The target was an ABM domain-containing protein from Cryptococcaceae.

Target sequence: MSFVKYVAFIAKEGKRQELLDLILQIRDEVLANEPGTKLFHVVVDPENGEIITWQHYENDQALEDRHNGKTHGLWLEKKGELVGSFVSRKLPFA

Starting nanobody, numbered sequentially along the chain: QVQLQESGGGLVQAGGSLRLSCTASGRASSLKTSGWFRQAPGKDREFVAAIPRNGKYTDNAGSVKGRFTISRDNAKNTVYLQMNSLKPEDTAVYYCAASDDYSDLDGGEVDYWGQGTQVTVSS

The predicted pose of the binder on its target:
């Protein structure tokens, strides 16, 4: 069953551009290499600088593949330096 | 339902080590991510570490990186936190946490909590 991961990030002070660059790098690599990830959108809220991702996974295996991929390892290595806080939601399609 | 039971807490001197265990019962096969949080007196509960069911990429809070190691034994439905080089600031109640899906736990949803086990590090 297909679903969305909605993830919203607030970067640590002075780290927003570096965090955005990392997220965009991960997006590009995921879309190139992980066909179960159908869409991966990245936007920035201009009012508060929040970075929001909207990730469409075709099934639970696609999400598992994301967590087994090298980009997830890179994320876990880097996020402590860059992310102040984040919220993650798994949401069904209507 | 899943129930989580911690063990292994106690009193230890600074520089010492402890190993915490968290055993899952009930529908433990549904758990995709397991981990640990802690709460010191007067502070908010904070993320410590997480491990996915396959163990491939673990996540560790910066304050414990290099000192704490999370691992799991899926045959026993048990997750371990090896805590080395303990400091007085590691004193807290440690809570096992888990989710039914692949969640970072740090900022994601926690579906199940344990009751907690006290770790006290004396100087």
């Amino acid at each position: 069953m297909s679903f969305v991961k909605y993830v919203a990030f607030i970067a640590k002070e002075g780290k927003r551009q570096e965090l955005l660059d990392l997220i965009l790098q991960i997006r590009d690599e995921v879309l190139a290499n992980e066909p179960g990830t159908k869409l991966f959108h990245v936007v920035v809220d201009p009012e508060n600088g929040e970075i929001i991702t909207w990730q469409h996974y075709e099934n639970d295996q696609a999400l598992e593949d994301r967590h087994n991929g090298k980009t997830h390892g890179l994320w876990l290595e880097k996020k402590g330096e860059l992310v102040g806080s984040f919220v993650s939601r798994k949401l069904p399609f209507a | 339902q899943v129930q989580l039971q911690e063990s292994g807490g106690g009193l230890v001197q600074a520089g010492g080590s402890l190993r915490l265990s968290c055993t899952a019962s009930g529908r433990a096969s549904s758990l995709k991510t397991s981990g640990w949080f802690r709460q010191a007196p007067g502070k908010d509960r904070e993320f410590v570490a997480a491990i996915p069911r396959n163990g491939k990429y673990t996540d560790n809070a910066g304050s414990v990186k290099g000192r704490f190691t999370i691992s799991r034994d899926n045959a026993k439905n048990t997750v371990y936190l090896q805590m080395n080089s303990l400091k007085p600031e590691d004193t807290a109640v440690y809570y096992c946490a888990a989710s039914d899906d692949y969640s970072d736990l740090d900022g994601g949803e926690v579906d199940y909590w344990g009751q907690g086990t006290q770790v006290t590090v004396s100087s």

Every structure and outcome below came from a computational prediction of the interface, and none was measured in a laboratory.

Against the starting design, Y57F with Y102F was predicted to make a far poorer binder. The nanobody's Y57, in CDR2, had rested on target N68, H72 and G73, while its Y102, in CDR3, had lain against target L63, E64 and H67 and hydrogen-bonded to E64. Each replacement removed only a hydroxyl group, yet the mutant could not be placed reliably on the target, leaving the cause unclear. The starting design remained the current lead.

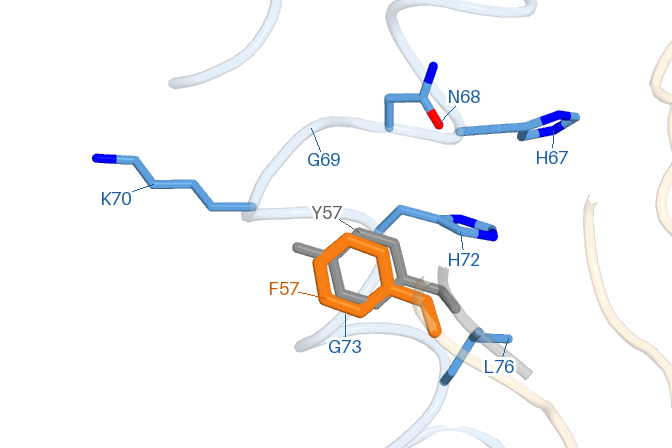
Y57F near target N68, H72 and G73, with the old side chain in gray, the new one in orange and target residues in blue. Dashes in these pictures mark polar contacts in a single prediction; the text counts only contacts that most of the models share.

For G107T with G108V, in CDR3, predicted binding worsened. The backbone of binder G107 had hydrogen-bonded to that of S88 on a target strand, which binder G108 only grazed. No dependable pose emerged, but branched side chains may have hindered the close approach that glycine allowed.

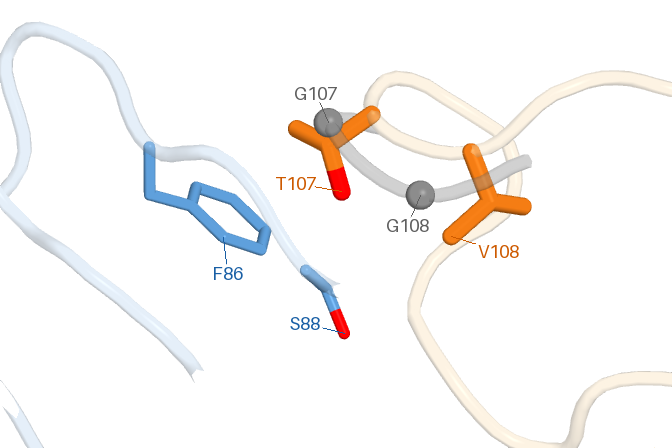
G107T and G108V beside target F86 and S88.

Following Y57D and D59T, computed binding was greatly reduced. These CDR2 replacements removed the ring that had covered target N68, H72 and G73, along with the carboxylate that had paired with target K79. Either loss could have mattered, and the mutant's position was too uncertain to distinguish them.

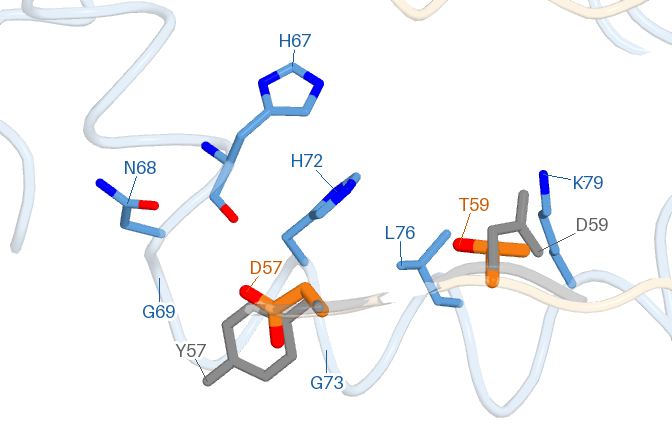
Y57D and D59T, overlaid on the earlier pose, near target N68, H72, L76 and K79.

Compared with the current lead, Y102F with D106E was predicted to give a better binder. Binder F102 stayed against target L63, E64 and H67, losing the hydrogen bond to E64 but forming one from its backbone to H67. Binder E106, like the aspartate before it, paired with target K79 and leaned on F86. The longer acid may have reached its partner more comfortably, although neither replacement could be credited alone. Both were carried forward.

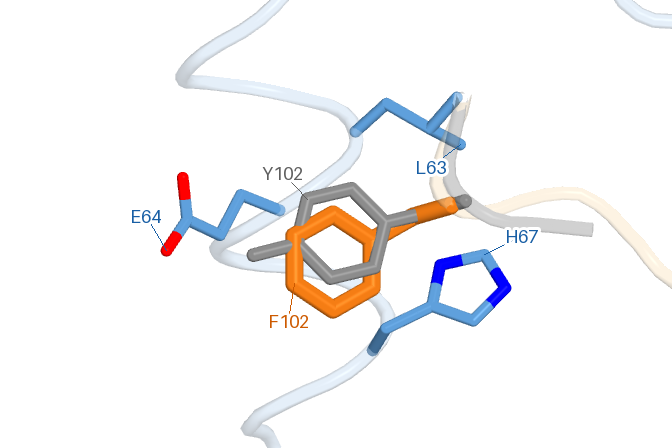
Y102F beside target L63, E64 and H67.

With N54T and E109D, modelled binding worsened. In CDR2, N54 had hydrogen-bonded to target N68, whereas T54 only brushed E64 and N68. In CDR3, E109 made little contact in the current lead, and D109 gained a hydrogen bond to target S88 and contact with R89. The loss at binder position 54 plausibly outweighed that gain, and neither replacement was kept.

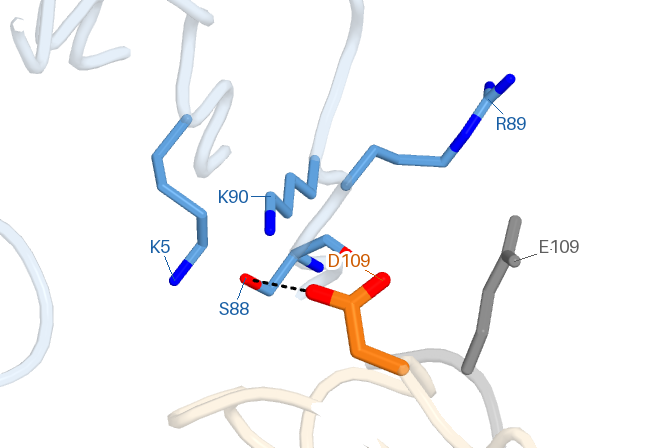
E109D among target K5, S88, R89 and K90.

After Y57S and E106W, predicted binding fell sharply, and no trustworthy pose was found. Serine was probably too small to cover the target surface from N68 to G73 as binder Y57 had. Tryptophan added bulk near target F86 and could not preserve the salt bridge between binder E106 and target K79.

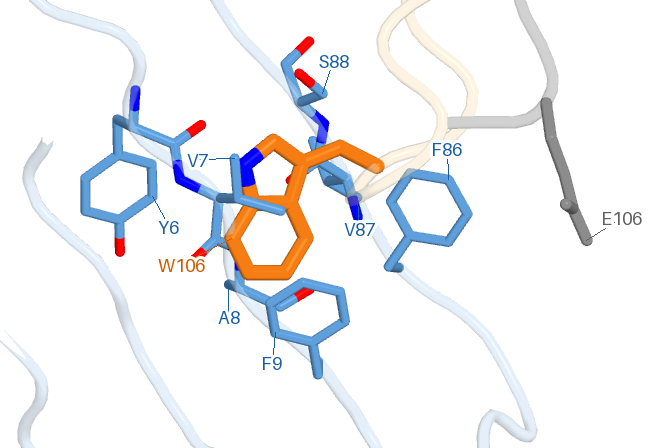
E106W, overlaid on the earlier pose, near target F86, V87 and S88.

Against the current lead, G107W with G108H was predicted to leave the nanobody a poorer binder. Binder H108 settled against target V87 and hydrogen-bonded to the S88 backbone, but W107 lost the glycine's backbone bond to S88 and found no lasting contact. The hydrogen bond from binder F102 to target H67 and the salt bridge from binder E106 to target K79 also disappeared, suggesting that the added bulk disturbed other parts of CDR3.

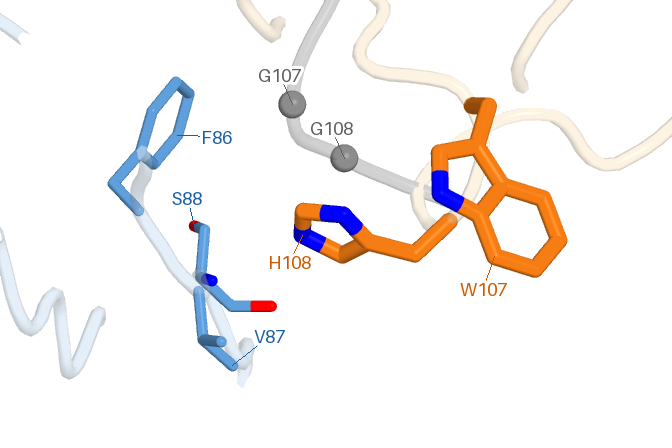
G107W and G108H near target F86, V87 and S88, with the earlier binder overlaid on the mutant's pose.

In the mutant carrying D59Y and G108F, computed binding worsened greatly. Binder D59 had lain against target L76 and paired with K79, a charge pairing that tyrosine could not supply. Phenylalanine meanwhile put a large ring next to the backbone contact at target S88. Both were plausible liabilities, but the new contacts could not be established.

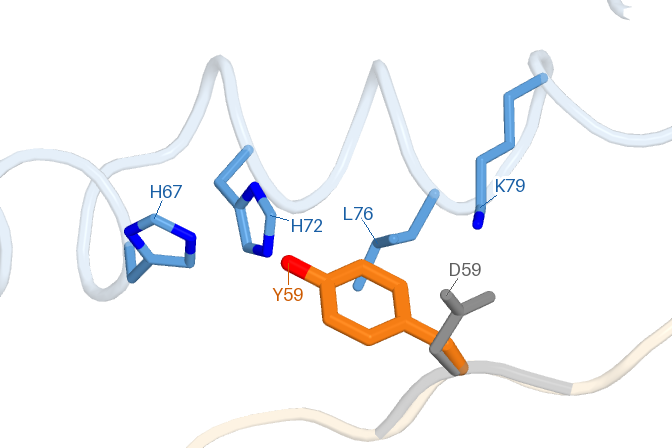
D59Y, overlaid on the earlier pose, near target H72, L76 and K79.

Following D59E and G107F, binding was predicted to be much weaker, and the nanobody had no well-defined placement. Glutamate kept the charge with which binder D59 had met target K79, whereas phenylalanine was a drastic replacement for the glycine bonded to target S88. The earlier mutants at binder position 107 made G107F the likelier cause, though the longer acid could also have contributed.

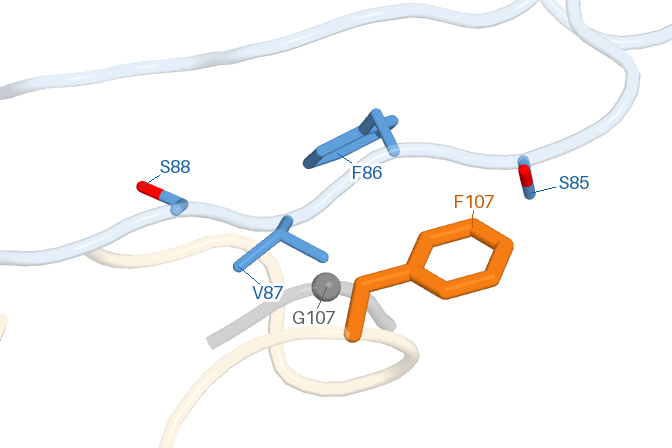
G107F beside target S85, F86, V87 and S88.

Relative to the current lead, Y57F with D101E was predicted to produce a better binder. Binder F57 covered target N68, G69, H72 and G73 just as the tyrosine had. In CDR3, E101 kept the salt bridge to target K90 and also lay against that residue, despite approaching the like charge of target D60. Elsewhere, binder E109 gained a salt bridge to target K5 and a hydrogen bond and packing with S88, while binder F102 lost its backbone bond to H67.

This mutant became the current lead. It contained both phenylalanines that had fared so poorly in the first mutant, now accompanied by E101 and E106. The effect of removing the hydroxyls therefore appeared to depend on the surrounding sequence, in a way the contacts did not explain.

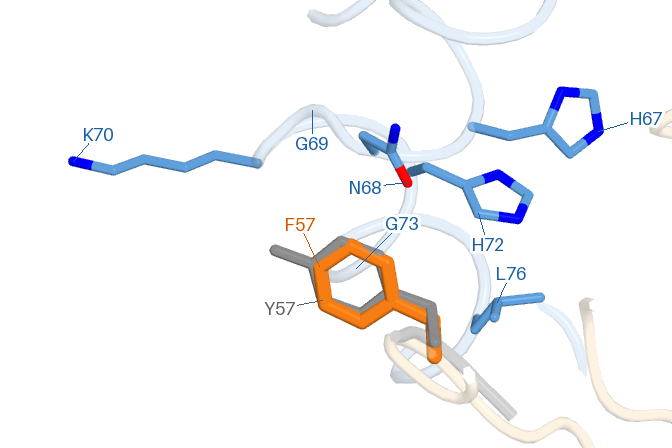
Y57F beside target N68, G69, H72 and G73.

For F57N with T58L, modelled binding worsened markedly. Binder N57 hydrogen-bonded to the target backbone at H67 and G69 but gave up the ring's broad contact, and L58, like the threonine, only skimmed target L76. Binder K56 lost its bond to the target N68 backbone, and binder E109 its bonds to K5 and S88. The new polar contacts seemed a poor substitute for aromatic packing.

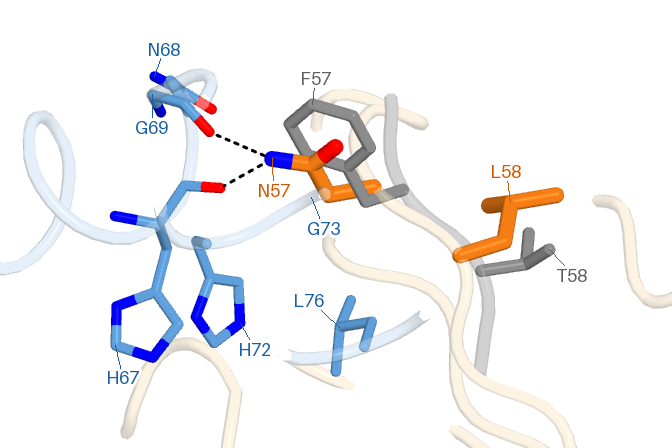
F57N and T58L near target H67, G69, H72 and L76.

After S103P and D104E, in CDR3, predicted binding was greatly reduced. Locally the mutant gained contacts: P103 pressed on target L63, E64 and H67, where serine had hardly reached H67, and E104 left target F86 to pair with K5 and hydrogen-bond to H67. The whole nanobody shifted, however, bringing its K65 to the target E77 backbone and its F102 to K90, while its E101 lost hold of K90. The new contacts apparently did not compensate for the arrangement they displaced.

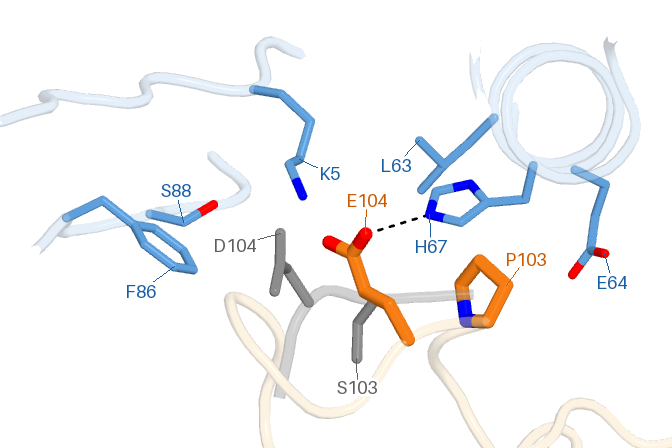
S103P and D104E among target K5, L63, E64, H67 and F86.

Against the current lead, E101R with G107V was expected to make a far poorer binder. Arginine put a positive charge where binder E101 had paired with target K90, and valine replaced the glycine bonded to target S88. Charge repulsion and a constrained backbone were both reasonable explanations, but there was no reliable pose against which to check them.

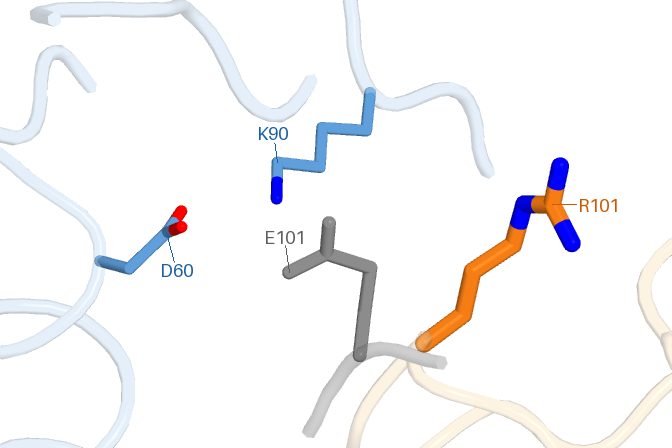
E101R near target D60 and K90.

With N54D and F102H, computed binding worsened sharply. Binder D54 lost the hydrogen bond to target N68, perhaps because aspartate lacked the amide's donor group. Binder H102 lay against target L63, E64 and H67, where F102 had touched E64 and H67, so any penalty there was not a simple loss of contact.

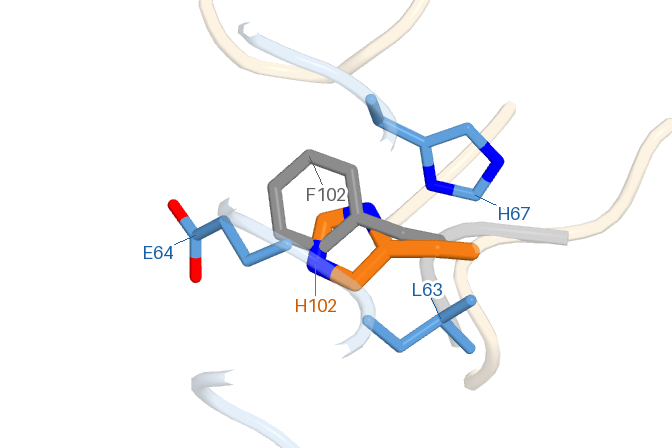
F102H beside target L63, E64 and H67.

Following F102H and E109Y, modelled binding was much reduced. This time binder H102 scarcely reached target E64 and H67. Binder Y109 found no stable partner, giving up the glutamate's contacts with target K5, S88 and R89, and binder E101 no longer lay against K90. Both the helical and the strand sides of the site appeared to have loosened.

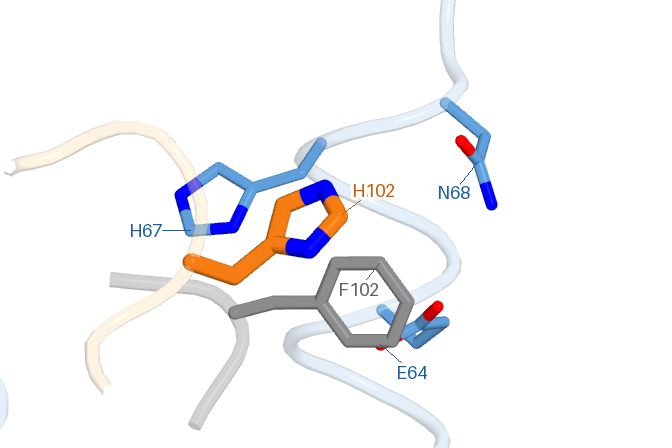
F102H near target E64, H67 and N68.

Compared with the current lead, T58Y with F102H was predicted to give a much poorer binder. Binder position 58 still only grazed target L76, while H102 touched L63 and E64 but no longer H67. Binder K56 gained a backbone hydrogen bond to target N68, but N54 lost its bond to that residue and E109 lost its bonds to target K5 and S88. Every mutant containing F102H had fared badly, suggesting that the more polar ring suited this helix less well, although it was never tested alone.

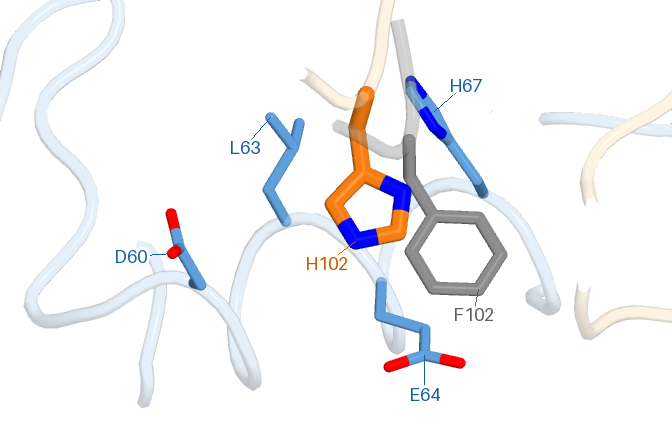
F102H beside target D60, L63, E64 and H67.

The best design overall carried Y57F, D101E, Y102F and D106E. It was predicted to bind far better than the starting nanobody, and its interface was modelled with confidence.

Final sequence: QVQLQESGGGLVQAGGSLRLSCTASGRASSLKTSGWFRQAPGKDREFVAAIPRNGKFTDNAGSVKGRFTISRDNAKNTVYLQMNSLKPEDTAVYYCAASDEFSDLEGGEVDYWGQGTQVTVSS

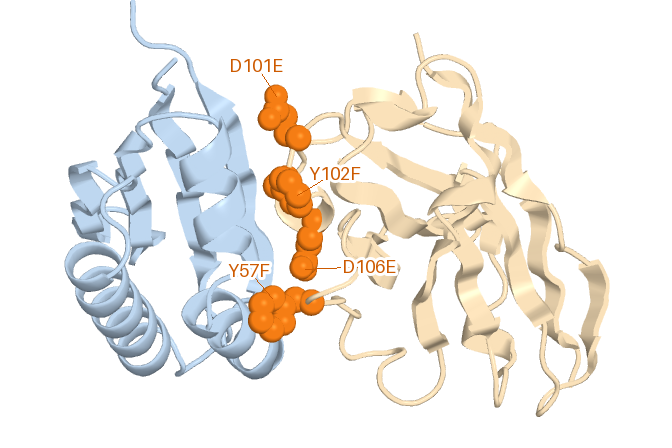
The whole final complex, with the target in pale blue, the binder in pale orange and the side chains that differ from the start as orange spheres.

Taken together, the predictions favored a binder that laid aromatic rings on the target's helical surface and offered acids to its lysines. Binder F57 covered target N68, G69, H72 and G73, and binder F102 rested on E64 and H67. Among the binder's acids, D59 and E106 paired with target K79, E101 with K90, and E109 with K5. Glutamate was favored at positions 101 and 106, though each arrived together with a phenylalanine. Binder N54 and K56 held target N68, binder D104 leaned on F86, and binder G107 bonded backbone to backbone with S88.

The predictions disfavored mutants with small polar residues at binder position 57, histidine at 102, or branched or bulky residues in place of the glycines at 107 and 108. They also went against those that replaced N54, removed the acids facing the lysines, or altered positions 103 and 104 together. Because the replacements came in pairs, these preferences remained inferences, but new local contacts repeatedly failed to improve predicted binding when established ones were lost.